A binder for this site on a bacterial DUF4325 domain-containing protein faces a mixed chemical problem. The largely helical surface places aliphatic and aromatic side chains beside acidic and basic ones, so covering its hydrophobic parts means accommodating charges of both signs. The binder here was a nanobody, with residues numbered sequentially along each chain rather than by an antibody scheme. All structures and binding effects below were computed, and none was measured.

Target sequence: MNENEILIKVFDIAKVDFVGSRFAGEEIRKIIDSAISKNKKAILDFENISGITQSFGDEIIGIYIRAFGIDFVKNNIEIINANDKIRTILNSVANYSKKLRKTA

Starting nanobody: QVQLQESGGGLVQAGGSLRLSCAGSGRTSDIIFTAWFRQAPGKEREFVSSIILSGGITVYRDSVKGRFTIARDNAANAVYLQMNSLKPEDTAVYYCAALLRGSRGLYWGQGTQVTVSS

The predicted pose of the binder on its target:
């Protein structure tokens, strides 16, 4: 853990193992915003999370892709301890967000 | 629903400056971010700059970094793009766009023409 990174344990904020709402995502996004504004990488830790919805994924990743592009997100947000179901949903969110950024 | 209106475009000589404004009406309190895109004739629309309003976090296309500044005008409920050291390759229609809370897609303005002559 270094001073250039902020660890965000999703379970500690959501308090549930299946995270399904934009509201929970908005709370995490506020922490991500704070990390980025301090020039720190946000590390989203999905330990103890069994699943997420696309709405939650959109709040924590999709919005940033639409606002800043995929390369910014890759450099500033990292996902750890996510199971395959979670990664599949986040990839789906990333793909449609890239499309929306270009075609909108 | 939100409506966006760009203003401030025009004709300027290379090296000059312009300031674009994106004024919003409607559900403007629900805007999460505002962005500027541009499109030259025959080319794909390209990202220029964006700002996430809650944190003031900004990102710029590499080719405009250091020359363009995006900022929020708190009093006018608007976002502006200050464009300095303009080059002929900056010539395009500039569009502002916004994402509202809960929406997947962007709301777009009609665009404003910027023409930089050499």
């Amino acid at each position: 853990m270094n001073e250039n990174e902020i660890l965000i344990k999703v379970f500690d904020i959501a308090k549930v193992d299946f995270v399904g709402s934009r509201f929970a995502g908005e709370e995490i996004r506020k922490i991500i915003d704070s990390a980025i504004s301090k020039n720190k990488k946000a590390i989203l830790d999905f330990e103890n999370i069994s699943g997420i919805t696309q709405s939650f994924g959109d709040e924590i990743i999709g919005i940033y892709i639409r606002a800043f592009g995929i390369d910014f997100v890759k450099n500033n947000i990292e996902i750890i301890n996510a199971n395959d179901k979670i990664r599949t949903i986040l990839n789906s969110v990333a793909n449609y967000s890239k499309k929306l950024r270009k075609t909108a | 629903q939100v409506q966006l209106q760009e203003s401030g475009g025009g004709l300027v000589q290379a090296g000059g400056s312009l300031r674009l404004s994106c004024a919003g009406s409607g559900r403007t309190s629900d805007i999460i971010f505002t962005a500027w895109f541009r499109q030259a004739p025959g080319k794909e629309r390209e990202f220029v700059s964006s700002i996430i309003l809650s944190g003031g976090i900004t990102v710029y296309r590499d080719s405009v970094k250091g020359r363009f500044t995006i900022a929020r005008d708190n009093a006018a409920n608007a976002v502006y793009l200050q464009m300095n050291s303009l080059k002929p390759e900056d010539t395009a229609v500039y569009y502002c766009a916004a994402l509202l809370r809960g929406s997947r897609g962007l709301y777009w303005g009609q665009g404003t023409q910027v023409t930089v002559s050499s």

The starting design served as the parent sequence until a variant outranked it and took its place.

## Variant 1: L99M+R104V

L99M+R104V ranked worse than the parent sequence. In CDR3, L99 had packed against target I63, whereas methionine lay against R66. Binder R104 had made a backbone hydrogen bond to target R66 and rested on Y96 and L100, but the shorter valine only grazed them. Either change could have been responsible.

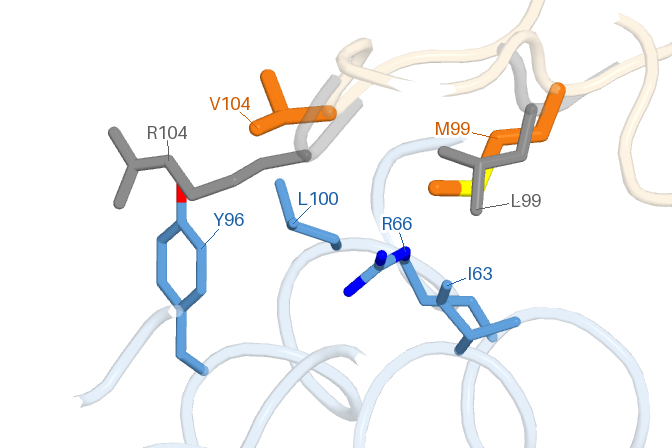
L99M+R104V near target I63, R66, Y96 and L100, with old side chains gray, new ones orange and target residues blue. Dashes in these pictures mark polar contacts in a single prediction; the text follows the consensus of the predictions, so the two can differ.

## Variant 2: I57Y+R104L

I57Y+R104L was predicted to weaken binding greatly. In CDR2, I57 had nestled among target D33, I36, S37 and F68, where tyrosine may have been too bulky. The variant could not be placed reliably, so neither its ring nor the leucine replacing R104 could be assessed.

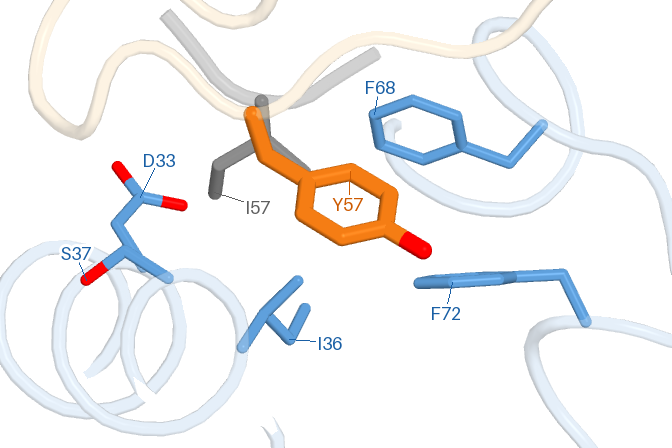
I57Y with target D33, I36, S37, F68 and F72.

## Variant 3: R101Y

R101Y ranked far worse. Binder R101, in CDR3, had formed a salt bridge with target E26, despite lying near the like charge of R29. No dependable binding mode emerged with tyrosine, which cannot form that ion pair. The attraction to E26 probably outweighed any repulsion from R29.

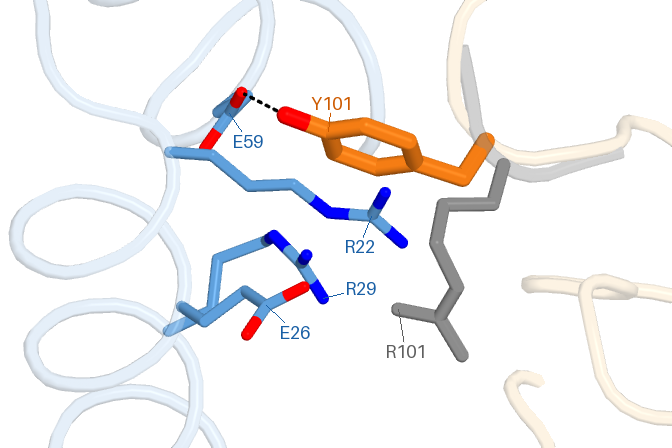
R101Y with target R22, E26, R29 and E59.

## Variant 4: I57F+L106F

I57F+L106F was expected to hurt badly. Binder L106 had made no lasting contact, while I57 had been well packed, and the new geometry was uncertain. Another aromatic failure at 57 suggested limited room there, although L106F might have contributed.

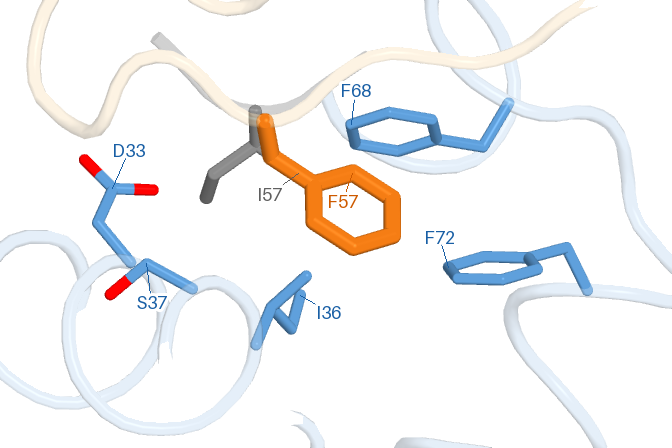
I57F with target D33, I36, S37, F68 and F72.

## Variant 5: R104V

R104V alone left the ranking about the same. Valine again brushed target R66, Y96 and L100 without the backbone hydrogen bond, so arginine's fuller contacts were apparently dispensable. This pointed to L99M as the likely liability in variant 1. The parent sequence was retained.

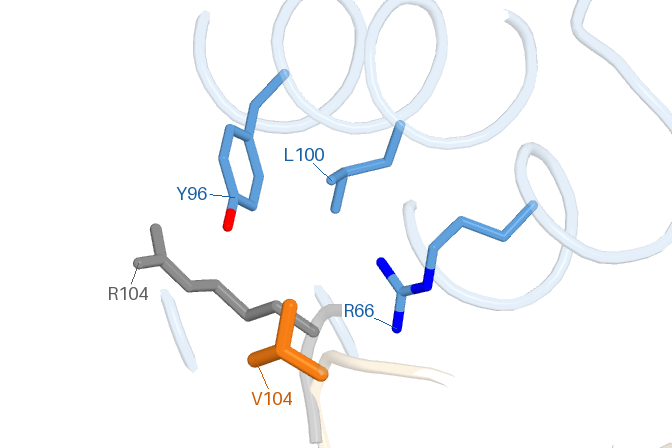
R104V with target R66, Y96 and L100.

## Variant 6: I57T+L99P

With I57T+L99P, the design ranked worse. Threonine offered less hydrocarbon to target I36 and F68, while proline replaced the leucine touching I63 and would constrain the CDR3 backbone. Both were plausible costs, but the modelled complex was too uncertain to distinguish them.

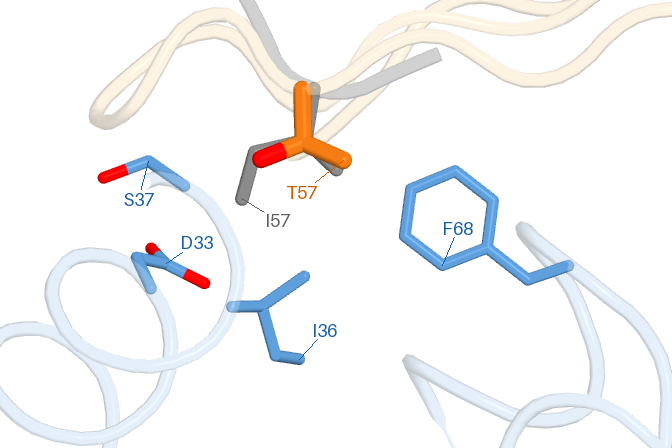
I57T with target D33, I36, S37 and F68.

## Variant 7: G55E+R104V

G55E+R104V was predicted to strengthen binding and became the parent sequence. In CDR2, G55 had lacked a stable contact, whereas glutamate packed along target D33, S34 and S37. V104 this time preserved the backbone hydrogen bond to R66 and the packing on Y96 and L100.

Because R104V alone had been neutral, G55E was the likelier source of the gain. Added contact surface seemed a better explanation than charge, since target D33 is also acidic.

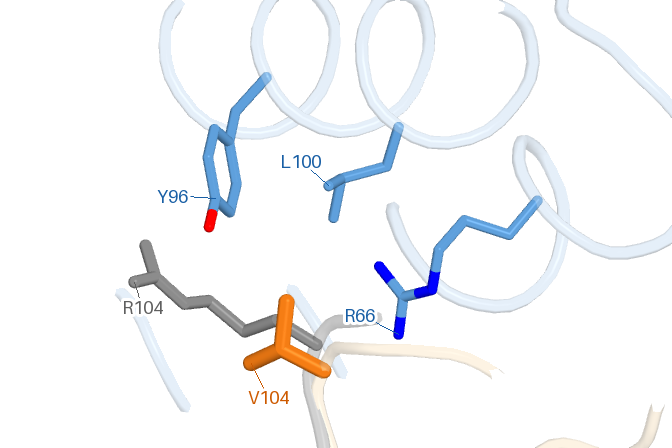
R104V with target R66, Y96 and L100.

## Variant 8: I32L+L99V

I32L+L99V ranked far below the new parent sequence. Both I32, in CDR1, and L99 had leaned on target I63, and their replacements gave no trustworthy pose. These mutations preserved hydrophobicity but moved the side-chain branch points, suggesting that shape mattered at one or both positions.

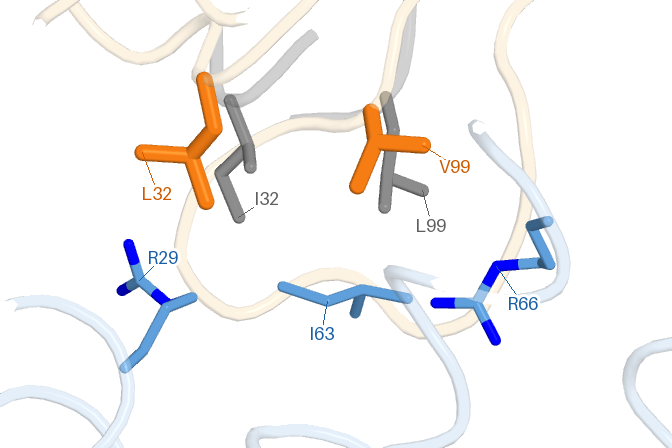
I32L+L99V with target R29, I63 and R66.

## Variant 9: F33I+S50L+G102S

A large loss of binding was predicted for F33I+S50L+G102S. Binder F33 had covered target I63, R66 and A67; S50 had hydrogen-bonded to the A67 backbone and touched F68; G102 had skimmed R22. The variant's placement was unresolved. Removing an aromatic face, a hydroxyl and glycine's flexibility together left the cause open.

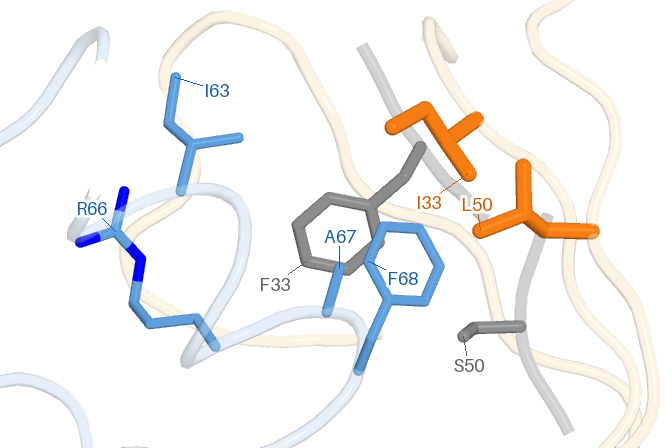
F33I+S50L with target I63, R66, A67 and F68.

## Variant 10: I52L+S103E+G105Q

I52L+S103E+G105Q ranked better, and all three mutations were carried forward. In CDR2, I52 had contacted target Y64, A67 and F68, but leucine kept only F68. In CDR3, E103 grazed R66 as serine had, and Q105 made a faint new contact with L100.

Elsewhere, framework F37 gained packing against target R101, while binder E55 lost S34 and binder R101 lost its packing on E26. Placing an acid near R66 may have been favorable, but the contacts did not clearly explain the improvement.

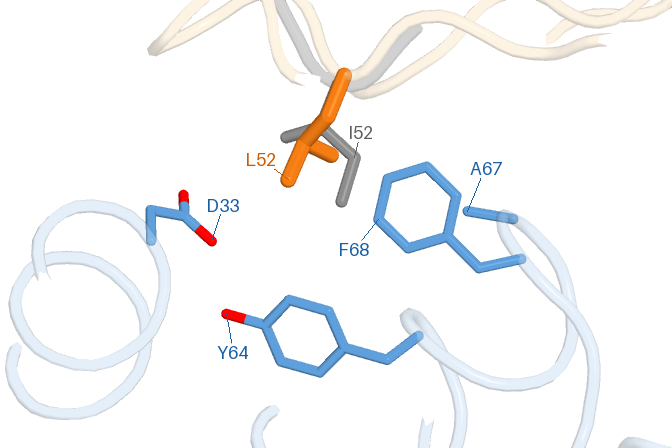
I52L with target D33, Y64, A67 and F68.

## Variant 11: S54N+Q105M

S54N+Q105M was expected to hurt considerably. In CDR2, S54 had hydrogen-bonded to target D33, whereas asparagine held no persistent contact. M105 packed on target L100 more fully than glutamine had. The lost hydrogen bond was the more evident suspect: asparagine can also donate one, but its different reach may not have suited D33.

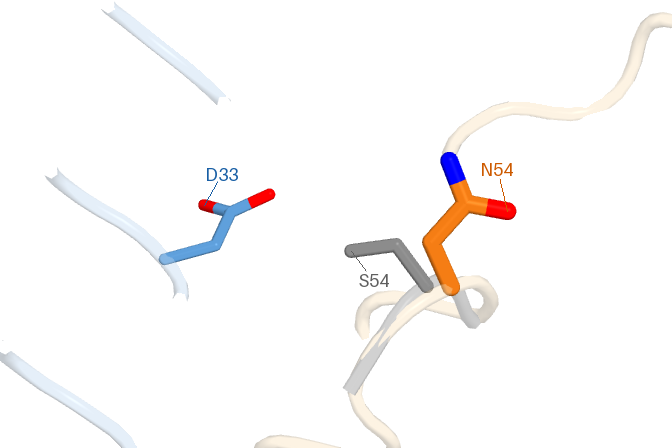
S54N with target D33.

## Variant 12: F33L+G102E

F33L+G102E ranked much worse. Leucine removed the flat ring that had spanned target I63, R66 and A67, and glutamate replaced the glycine near R22. No convincing arrangement was found. As in variant 9, binder positions 33 and 102 changed together, so their effects remained entangled.

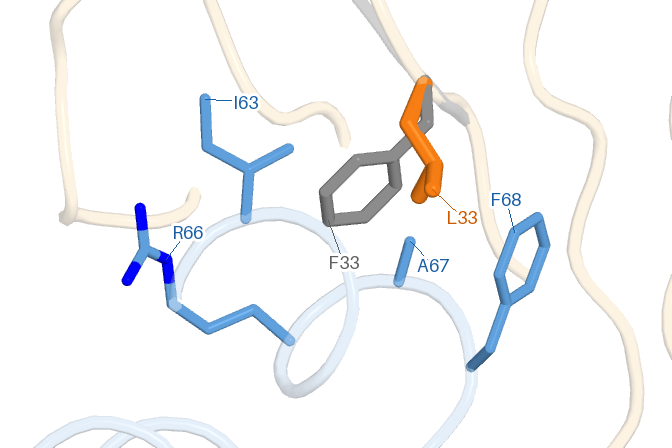
F33L, with the variant laid onto the earlier design's pose, beside target I63, R66, A67 and F68.

## Variant 13: L52Y+I57T+L106F

L52Y+I57T+L106F was predicted to weaken binding sharply. Binder L52 and I57 had both packed on target F68, while L106 had lightly touched target A104. Enlarging one F68 partner and shrinking the other may have spoiled their fit, though the pose was too doubtful to confirm this or exclude L106F.

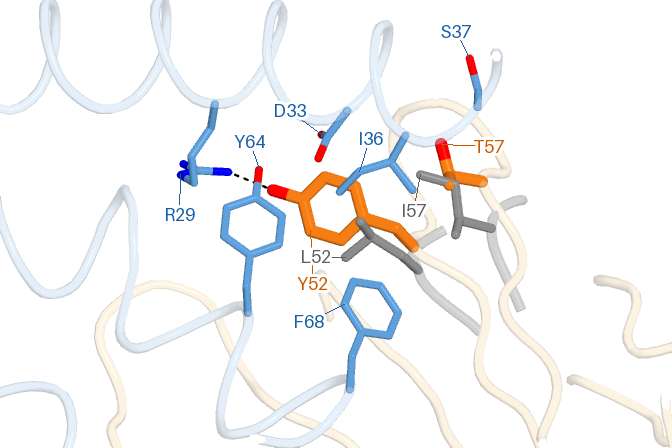
L52Y+I57T with target R29, D33, I36, S37, Y64 and F68.

## Variant 14: V104A

V104A ranked worse. Binder V104 had packed on target Y96 and L100 and made a backbone hydrogen bond to R66; alanine barely reached R66 and L100. Since arginine and valine had performed alike, this position seemed to need more bulk than a methyl group, with no requirement for charge.

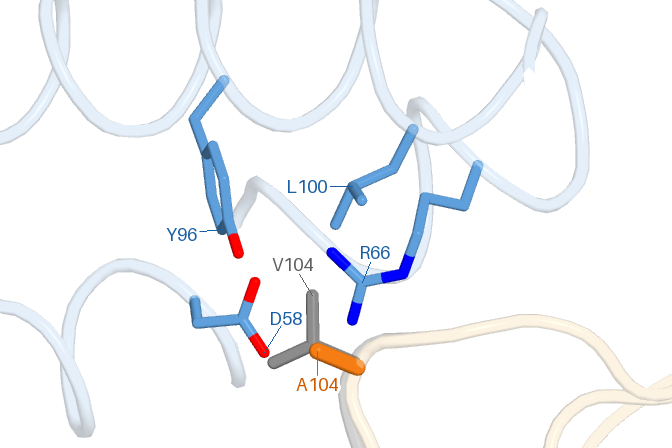
V104A with target D58, R66, Y96 and L100.

## Variant 15: I57T+Q105L

For I57T+Q105L, predicted binding fell steeply. T57 retained target I36 and F68 but lost isoleucine's contacts with D33 and S37. L105, like glutamine, only brushed target L100. Poorer filling around 57 was a reasonable inference, although both variants that replaced Q105 with a hydrophobic residue had also fared badly.

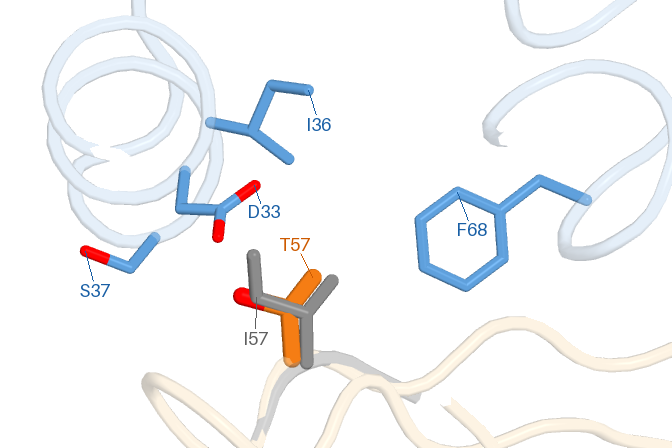
I57T with target D33, I36, S37 and F68.

## Variant 16: L52M

L52M was expected to help and entered the parent sequence. Leucine had packed on target F68; methionine kept that contact and recovered Y64, which the original isoleucine had also touched. Its flexible, unbranched chain and polarizable sulfur probably fitted these aromatic rings better than leucine did.

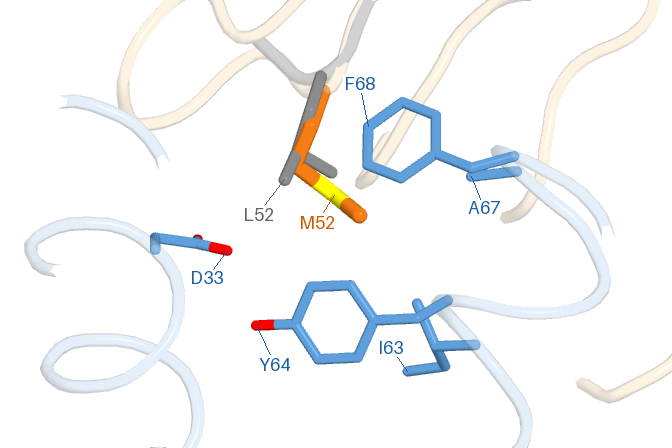
L52M with target D33, I63, Y64, A67 and F68.

## Variant 17: F33L+S50Y+I57R

F33L+S50Y+I57R ranked far worse. The original binder residues had together covered target I63, A67, F68 and their neighbors, with S50 bonding to the A67 backbone. The variant had no well-defined position on the target. Lost ring packing, crowding by tyrosine or a charge beside I36 could each have contributed.

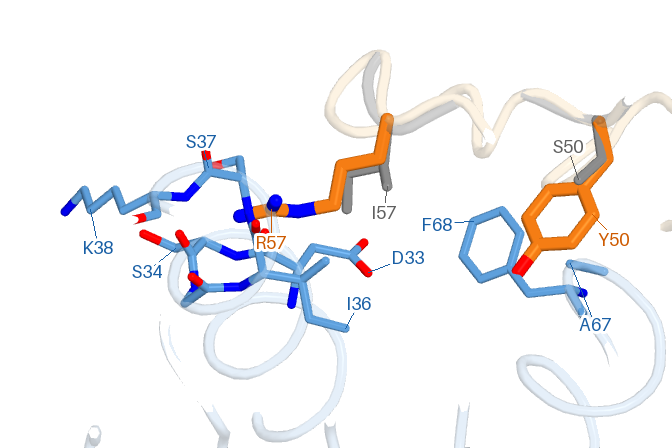
S50Y+I57R, with the variant laid onto the earlier design's pose, beside target D33, S34, A35, I36, S37, K38, A67 and F68.

## Variant 18: L53F+L99D

L53F+L99D was predicted to strengthen binding and was carried forward. Neither leucine nor phenylalanine at CDR2 position 53 made a sustained contact. At 99, aspartate exchanged leucine's packing on target I63 for a salt bridge with R66. Nearby, binder V104 gained target D58 but lost L100 and its backbone hydrogen bond to R66, while binder L106 gained L100.

The ion pair was the likeliest benefit, since methionine had reached R66 in variant 1 without a complementary charge. An indirect effect of L53F remained possible.

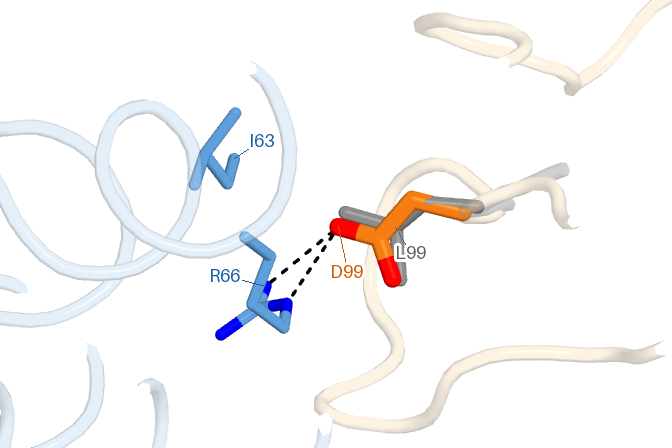
L99D with target I63 and R66.

## Variant 19: L106I

L106I made no appreciable difference to the ranking. In CDR3, isoleucine packed against target R66, L100 and R101 just as leucine had, suggesting that either branching pattern fitted. The parent sequence kept L106.

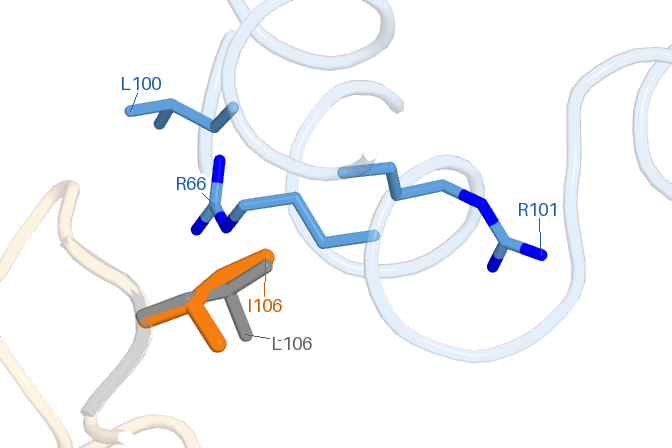
L106I with target R66, L100 and R101.

## The resulting design

Variant 18 was the best overall, ranking far above the start with a confidently modelled interface. It carried I52M+L53F+G55E+L99D+S103E+R104V+G105Q.

Final nanobody: QVQLQESGGGLVQAGGSLRLSCAGSGRTSDIIFTAWFRQAPGKEREFVSSIMFSEGITVYRDSVKGRFTIARDNAANAVYLQMNSLKPEDTAVYYCAADLRGEVQLYWGQGTQVTVSS

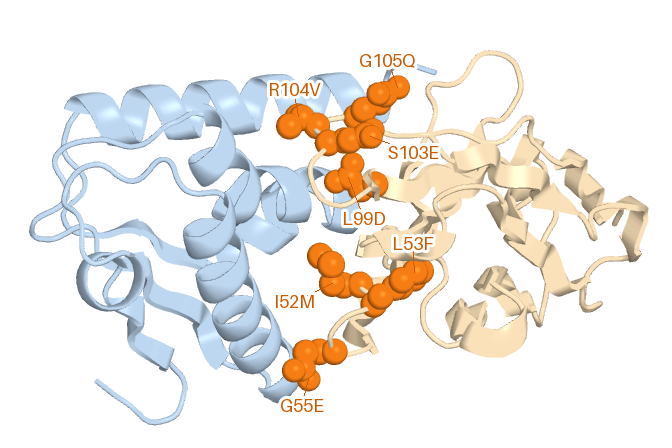
The whole final complex, with the target pale blue, the binder pale orange and side chains that differ from the start as orange spheres.

The predictions favored a closely fitted hydrophobic center. Binder I32 and aromatic F33 covered target I63, while M52, I57 and V59 gathered around F68, with methionine also reaching Y64. Small hydroxyl side chains at binder 50 and 54 supplied hydrogen bonds to the target's A67 backbone and D33, and E55 extended the packing alongside them.

Around that center, the predictions favored complementary charges: binder R101 opposite target E26, and D99 opposite R66. Binder 104 needed more bulk than alanine near Y96, and 106 accepted leucine or isoleucine. Framework F37, F47, R45 and W108 contacted the target's C-terminal end.

The clearest mutations to avoid were binder R101Y and V104A. Replacing I32, F33, S50, S54 or I57 also always accompanied a worse ranking, but only in combination with other mutations, so the case for keeping each was less certain.